A histidine on an exposed helix sits at the centre of this antibody's site on Copper-exporting P-type ATPase A, a bacterial copper pump.

Target sequence: MKEKLIIEGMSCNHCVMHVKNALVEVPGVKSVEVSLEDKCAIVEGENLSKENLKKAVEEMGYDVVDI

Starting antibody Fv: VH: QVQLVQSGAEVKKPGSSVKVSCKASGGTDDLKGVSWVRQAPGQGLEWMGWIALANDETNYAQKFQGRVIITADESSNTAYMELNSLKSEDTAVYYCAKKDRNLPSSSSPSTLNGLEIWGQGTMVTVSS VL: DIVLTQTPLSLPVSLGDQASISCRSSQSLVLSNGITFLHWYLQKPGQSPKLLIYKVSNRASGVPDRFSGSGSGTDFTLKISRVEAEDLGVYFCSQSYDPDELTFGAGTKLELK

The predicted pose of the binder on its target:
């Protein structure tokens, strides 16, 4: 399954990489692509929890404005 | 608790290669991302690189770019580090390490990029 | 690369002393989200490193409260309020601000006088 997170507040490549690292460790996640330009993360995996994905990004200090 | 068990010590000649394994066992916090860190005798710690086991994406420290190959087998919860063109200055203990990844409760801080779980280390000696 | 400079490199103590170890970064370790990516490890003789403090001041699981971390920006301190025998070893600071190039300080050896 695939989830797309719309994220506000990412402003640098290090921000993108830290968001990617936080998401890749969420249970069920197989792959993560984060786009600074598109302000989104695309997550593929199995049994993905939208709540856990949102929480992982928000604990890094960014807003998930849509899943 | 997850434990990381590494392969045994190795003695190598200059110009050869070494491949060290790191297997996760125990617990429910599977091997998701693994860093490799080395320590020459009497010296400090050097991060070598990292792999995400689910998709084999790697990042290598610039110092080791072109000599290190980090691979993984997700089905066996095992990561590997191969170092090529060995020199005497590559004599070191090689560690694998990972985060103890739990999704935090609302009150628990993340330990992102802190390395909580370490293997026992693998001594690699390069001598002629 | 982000350089971490630890002082002192050797810290002789008596048991029961307070100990203080400094780590200075060549650049700020604070990301735009306010998170500071500075960590502390202890390596006891003959053992693997063990995480003590993550993100400046958070104690890892099982770490006694006599260990505390502080600092901001580029200057960081690890304090031990009363040194015990099991605290002897080499302390390393580490940064993960750059997730592609993690670095460590050179280490501070805490040893008996």
């Amino acid at each position: 399954m695939k989830e797309k997170l719309i994220i506000e507040g990412m402003s640098c490549n290090h921000c993108v990489m830290h968001v990617k690292n936080a998401l890749v460790e969420v249970p069920g996640v197989k792959s993560v692509e984060v786009s600074l330009e598109d302000k989104c993360a695309i997550v593929e995996g199995e049994n993905l929890s939208k709540e856990n994905l949102k929480k992982a990004v928000e604990e890094m200090g960014y807003d998930v404005v849509d899943i | 608790q997850v434990q990381l068990v590494q392969s045994g010590a190795e003695v190598k000649k200059p110009g050869s290669s070494v491949k060290v394994s790191c297997k996760a066992s125990g617990g429910t916090d599977d091997l998701k991302g693994v860093s490799w860190v080395r320590q020459a005798p009497g010296q400090g710690l050097e991060w070598m690189g990292w792999i995400a086991l689910a998709n084999d994406e790697t990042n290598y420290a610039q110092k080791f770019q072109g000599r290190v190959i980090i691979t993984a087998d997700e089905s066996s919860n095992t990561a590997y580090m191969e170092l090529n063109s060995l020199k005497s200055e590559d004599t070191a203990v090689y560690y694998c390490a990972k985060k103890d990844r739990n999704l935090p409760s609302s009150s628990s801080p993340s330990t992102l990029n802190g390395l909580e779980i370490w293997g026992q280390g693998t001594m690699v000696t390069v001598s002629s | 690369d982000i350089v971490l400079t630890q002082t002192p490199l050797s810290l002789p103590v008596s048991l029961g002393d307070q100990a203080s170890i400094s780590c200075r970064s060549s650049q700020s370790l604070v990301l735009s989200n306010g998170i500071t990516f500075l960590h502390w490890y202890l390596q006891k003789p003959g053992q693997s490193p063990k995480l003590l403090i993550y993100k400046v001041s958070n104690r890892a699981s099982g770490v006694p409260d006599r260990f505390s971390g502080s600092g901001s920006g580029t200057d960081f301190t690890l304090k031990i309020s009363r040194v015990e025998a099991e605290d002897l070893g080499v302390y390393f600071c580490s940064q993960s601000y750059d997730p592609d190039e993690l670095t460590f300080g050179a280490g501070t050896k805490l040893e008996l006088k």

Every structure here is computed, and every binding outcome rests on a prediction about the interface rather than a measurement. Antibody residues carry H: or L: for the heavy or light chain and are numbered sequentially along each chain. Target residues, such as that histidine, His18, have no prefix. The starting design is the first lead.

## Variant 1: CDR-H3

H:Leu112→Pro replaces a side chain resting on Met60. The swap is predicted to be tolerated, and the current lead stays. Proline finds no steady partner and L:Ile35 also leaves Met60, but H:Arg101 gains a salt bridge to Glu59, which may compensate.

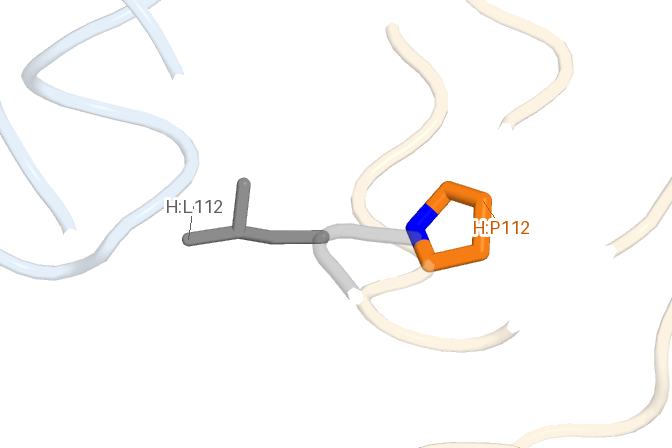
H:Leu112→Pro, with the old binder laid onto the new pose and no target residue near enough to draw; close-ups show old side chains gray, new ones orange and target residues blue. Here and below, any dashes link polar atoms that lie close in one sampled model; only those that persist from model to model count as bonds in the text.

## Variant 2: CDR-L3

L:Ser96→Leu/L:Tyr97→Gln/L:Pro99→Tyr alters two residues whose backbones hydrogen-bond to His18. The tyrosine also lies against His14, and the proline against Met17 and His18. This variant is less likely to bind, by the model. It has no reliable pose, so no single swap can be blamed.

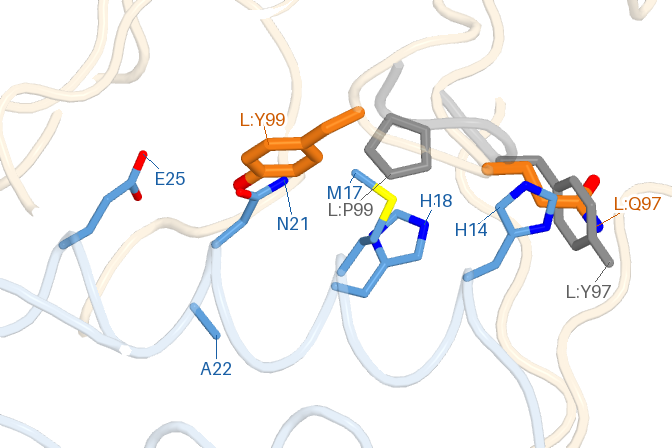
L:Pro99→Tyr and L:Tyr97→Gln laid onto the earlier pose, near His14, Met17 and His18.

## Variant 3: three loops

H:Glu57→Leu/L:Phe37→Asn/L:Asp100→Met changes residues that, respectively, form a salt bridge with Lys20, cover His18 and Met60, and touch Met17. The combination is predicted to be severely damaging. The model cannot place it with confidence; losing a charge pair and an aromatic surface together is a plausible cause.

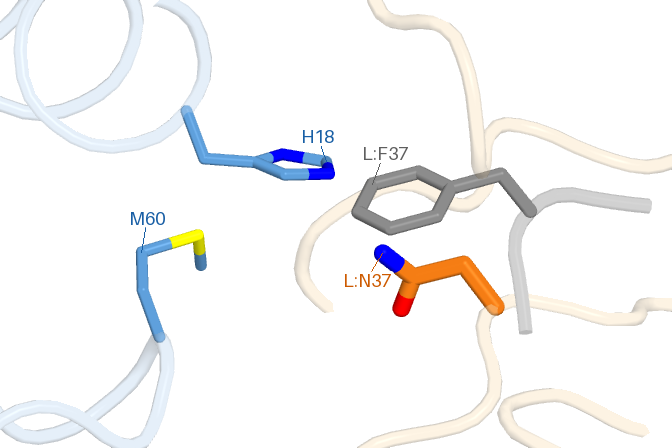
L:Phe37→Asn beside His18 and Met60.

## Variant 4: three loops

In H:Asn55→Tyr/H:Ser106→His/L:Asp100→Asn, the original asparagine grazes Lys30 and Ser31, the serine grazes Lys55, and the aspartate meets Met17. Binding is about as likely as before, by the model, and the lead is unchanged. Tyrosine settles on Val24, Lys30 and Ser31, histidine has no lasting contact, and L:Asn100 only skims Met17. Gains and losses may cancel.

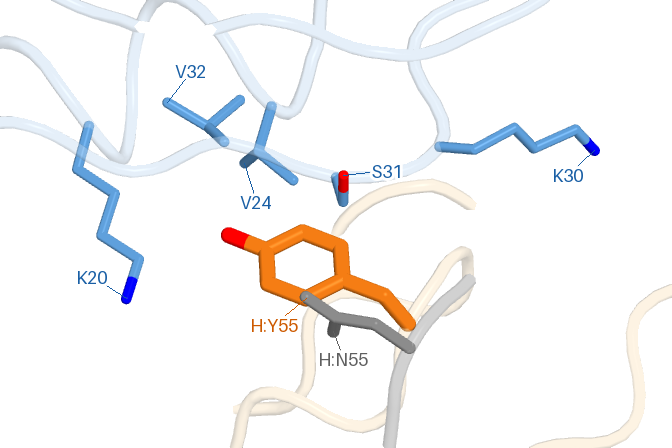
H:Asn55→Tyr near Val24, Lys30 and Ser31.

## Variant 5: CDR-H3 and CDR-L3

H:Ser106→Tyr/L:Pro99→Asn replaces a serine that brushes Lys55 and the proline on Met17 and His18. The model rates this pair far less likely to bind. No dependable pose emerges. Losing proline's ring may loosen CDR-L3, although the tyrosine could also contribute.

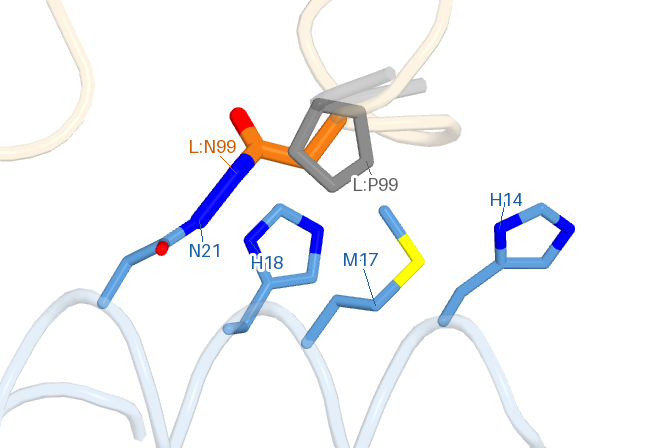
L:Pro99→Asn near His14, Met17, His18 and Asn21.

## Variant 6: CDR-H1 and CDR-L3

H:Lys32→Arg/L:Ser96→Asp changes a lysine with no stable partner and a serine bonded through its backbone to His18. The pair is predicted to be advantageous and becomes the current lead. Arginine lies along Glu25 and hydrogen-bonds to the backbone of Val26 and Val29, while aspartate keeps the His18 bond. Arginine's broad guanidinium group suits exposed carbonyls, which may explain the gain, but neither swap is tested alone.

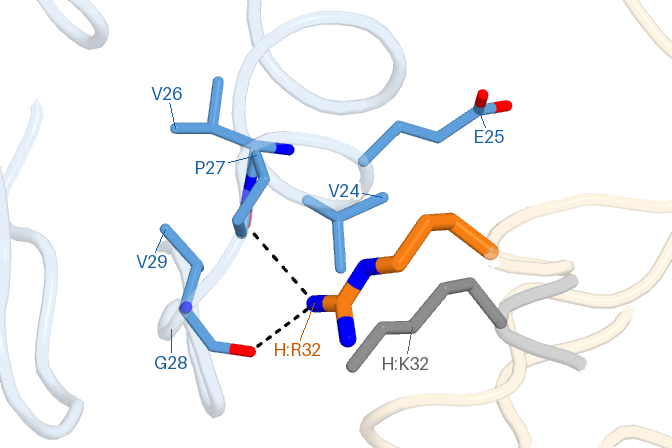
H:Lys32→Arg beside Glu25, Val26, Pro27 and Val29.

## Variant 7: CDR-L3

L:Pro99→Tyr, now on its own, replaces the ring against Met17 and His18. By the model, the variant is less likely to bind. Tyrosine contacts His18 and Asn21 but leaves Met17, and H:Arg32 trades its Val29 backbone bond for one to Glu25. Proline's compact shape and restricted backbone probably fit this helix better.

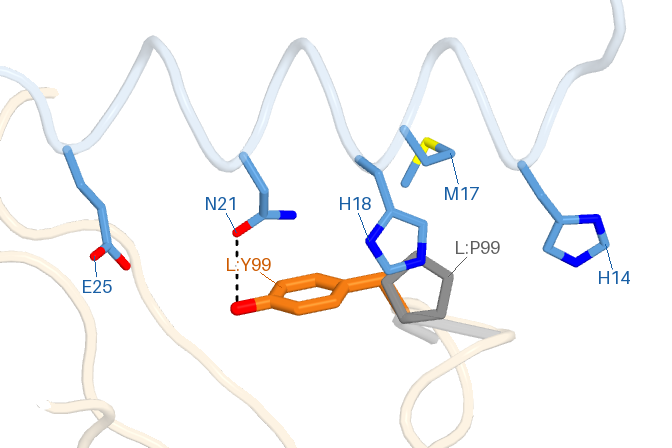
L:Pro99→Tyr near Met17, His18 and Asn21.

## Variant 8: CDR-H3

H:Leu103→Phe enlarges a residue that, in the current lead, only brushes Lys55. The variant is more likely to bind, by the model, and takes over as lead. Phenylalanine rests on Val26, Pro27 and Asn52, although H:Arg32 loses its Val29 bond. A flat ring seems to cover this largely nonpolar patch more steadily than leucine, which reaches it in the starting design.

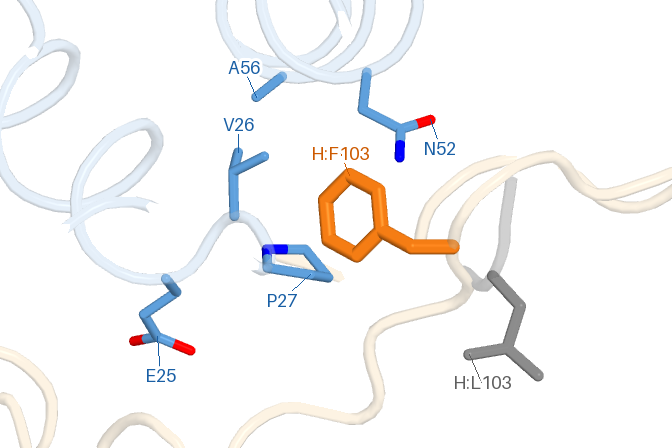
H:Leu103→Phe beside Val26, Pro27 and Asn52.

## Variant 9: CDR-H2 and CDR-L3

H:Ala54→Arg/L:Pro99→Leu replaces an alanine lightly touching Val24, Val29 and Lys30, and the proline, here against His14, Met17 and His18. The predicted effect is severely damaging. Arginine merely grazes Val29, leucine trades His14 for Asn21, and the H:Glu74 salt bridge to Lys30 disappears. Added positive charge near Lys30 and a looser CDR-L3 could both contribute.

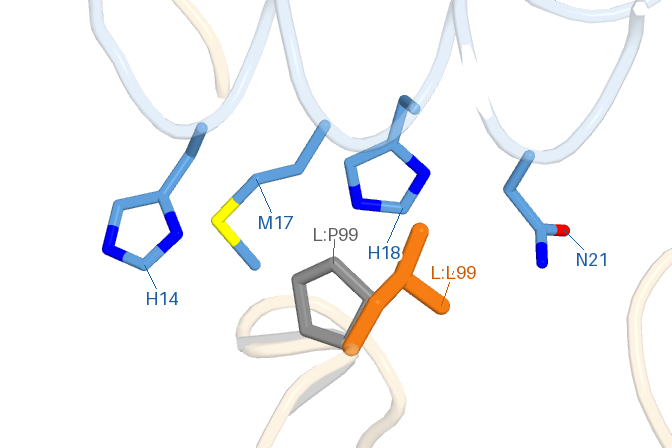
L:Pro99→Leu near His14, Met17, His18 and Asn21.

## Variant 10: CDR-L3

L:Asp98→Asn removes the charge from a residue against His14. The swap is predicted to be tolerated and is not carried forward. Asparagine keeps the contact, suggesting that the negative charge is dispensable.

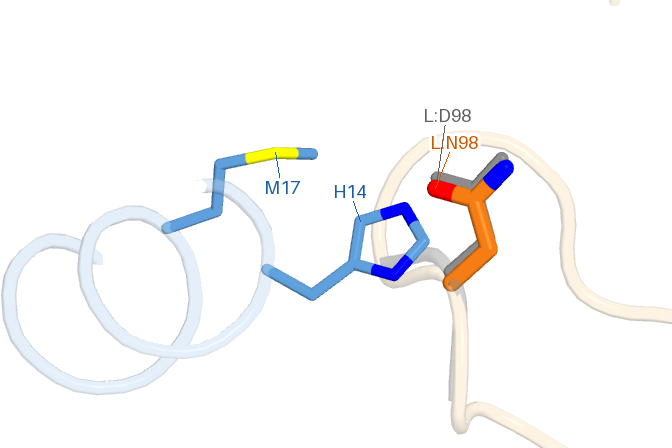
L:Asp98→Asn near His14 and Met17.

## Variant 11: CDR-H1 and CDR-H3

H:Arg32→Phe/H:Phe103→Leu changes an arginine lying on Glu25 and Pro27, and the ring on Val26, Pro27 and Asn52. The model finds binding less likely. H:Phe32 keeps the arginine's packing partners, but leucine shifts to Lys55. New contacts elsewhere, including a hydrogen bond from H:Trp50 to Glu25, do not compensate. Uncovering the Val26 patch fits variant 8, though losing arginine may also matter.

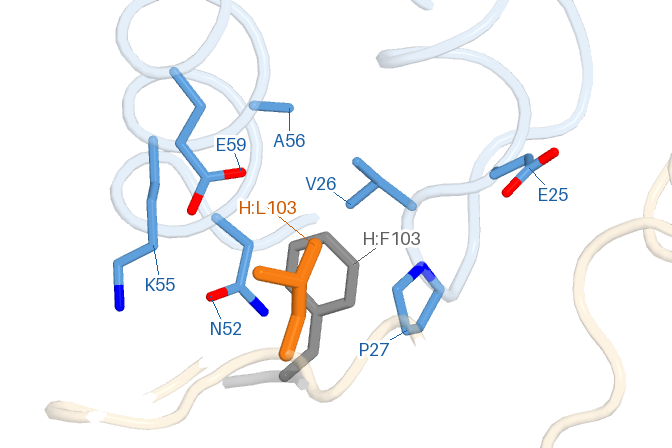
H:Phe103→Leu near Val26, Pro27, Asn52 and Lys55.

## Variant 12: CDR-H2

H:Trp50→Asn removes a large ring from Asn21, Val24 and Glu25. The model predicts that this is tolerated, and the lead stands. Asparagine makes no persistent contact, while L:Pro99 reaches Asn21 and L:Leu31 reaches His14, perhaps offsetting the loss.

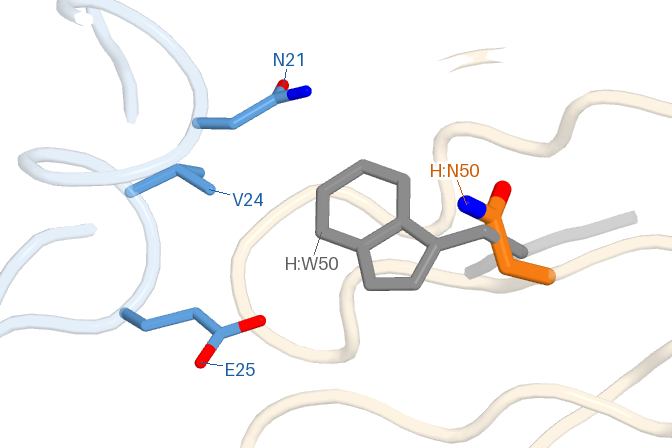
H:Trp50→Asn near Asn21, Val24 and Glu25.

## Variant 13: CDR-L3

L:Asp98→Leu puts a hydrophobic side chain in place of the aspartate against His14. The swap is predicted to be damaging. Leucine still meets His14, so the contacts do not explain the result. Since asparagine is tolerated, this position may prefer a small polar residue.

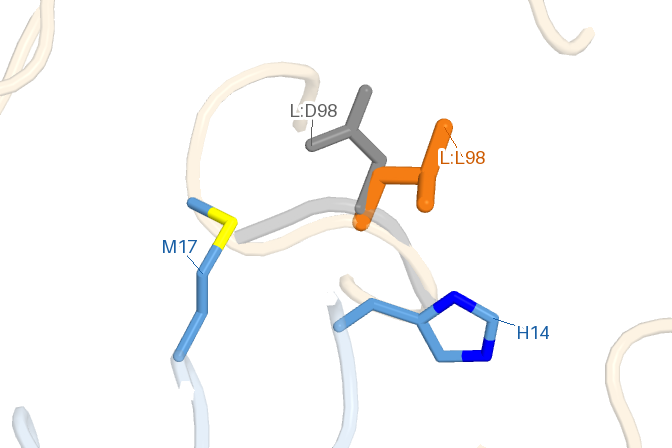
L:Asp98→Leu near His14 and Met17.

## Variant 14: CDR-H3 and CDR-L1

In H:Pro104→Lys/H:Leu112→Pro/L:Ile35→Trp, the original proline skims Asn52 and Lys55, the leucine rests on Met60, and the isoleucine skims Met60 and Gly61. This variant is more likely to bind, by the model, and becomes the current lead. Tryptophan spreads over Glu59, Met60 and Gly61, H:Pro112 meets Glu59, and lysine has no steady partner. L:Ser32 gains a hydrogen bond to the Gly9 backbone. The broad indole may cover this helix end better, but its contribution is not isolated.

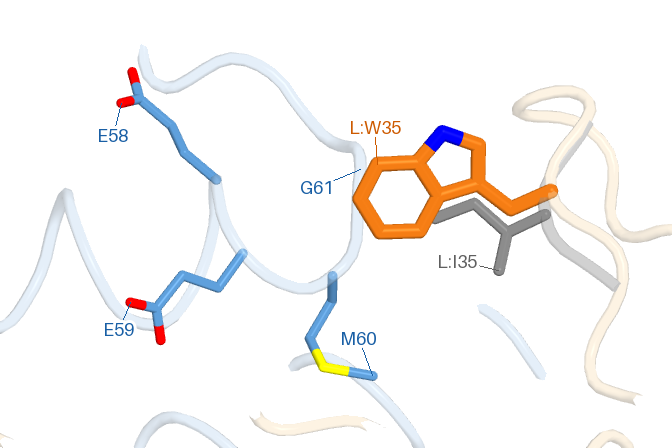
L:Ile35→Trp beside Glu59, Met60 and Gly61.

## Variant 15: CDR-H3

H:Phe103→Tyr adds a hydroxyl to a residue that now covers Val26, Pro27, Asn52 and Ala56 and bonds to Asn52 through its backbone. The swap is predicted to be neutral, leaving the lead in place. Tyrosine loses Ala56 and the hydrogen bond but keeps the other contacts, so the ring appears to be what counts.

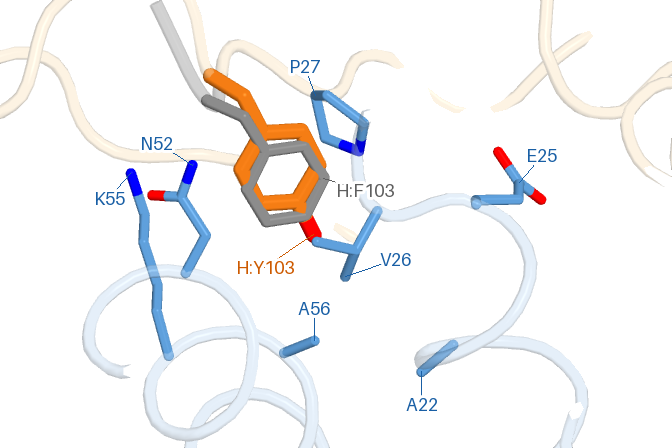
H:Phe103→Tyr near Val26, Pro27, Asn52 and Ala56.

## What the predictions favor

The best design is variant 14, which also carries the swaps of variants 6 and 8. Its modelled interface is confident, and it is far more likely to bind than the start, by the model.

Final design: VH: QVQLVQSGAEVKKPGSSVKVSCKASGGTDDLRGVSWVRQAPGQGLEWMGWIALANDETNYAQKFQGRVIITADESSNTAYMELNSLKSEDTAVYYCAKKDRNFKSSSSPSTPNGLEIWGQGTMVTVSS VL: DIVLTQTPLSLPVSLGDQASISCRSSQSLVLSNGWTFLHWYLQKPGQSPKLLIYKVSNRASGVPDRFSGSGSGTDFTLKISRVEAEDLGVYFCSQDYDPDELTFGAGTKLELK

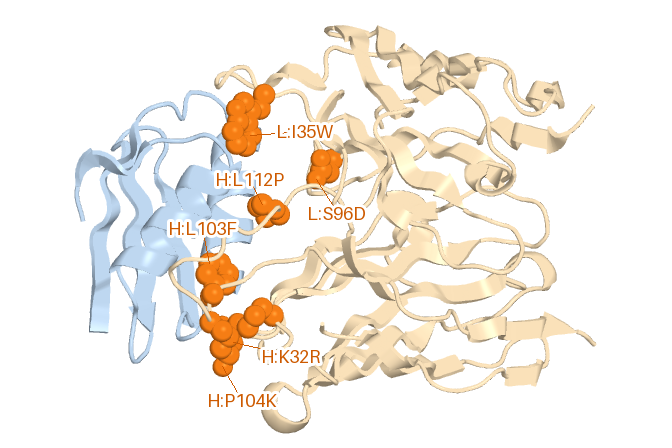
The final complex, with the target pale blue, the binder pale orange and side chains that differ from the start as orange spheres.

Around His14, Met17 and His18, the predictions favor proline at L:99, a small polar residue at L:98, and backbone hydrogen bonds from L:96 and L:97 to His18. The Val26 and Pro27 patch prefers an aromatic ring at H:103. With less certainty, because these swaps arrive with others, the predictions favor arginine at H:32 against the nearby backbone and tryptophan at L:35 over Met60. L:Phe37 and the salt bridges from H:Glu57 to Lys20, H:Glu74 to Lys30 and H:Arg101 to Glu25 persist in the final design, though none is tested alone.

H:Trp50 appears replaceable. The changes to avoid are replacing L:Pro99, placing leucine at L:98, and giving up the aromatic ring at H:103.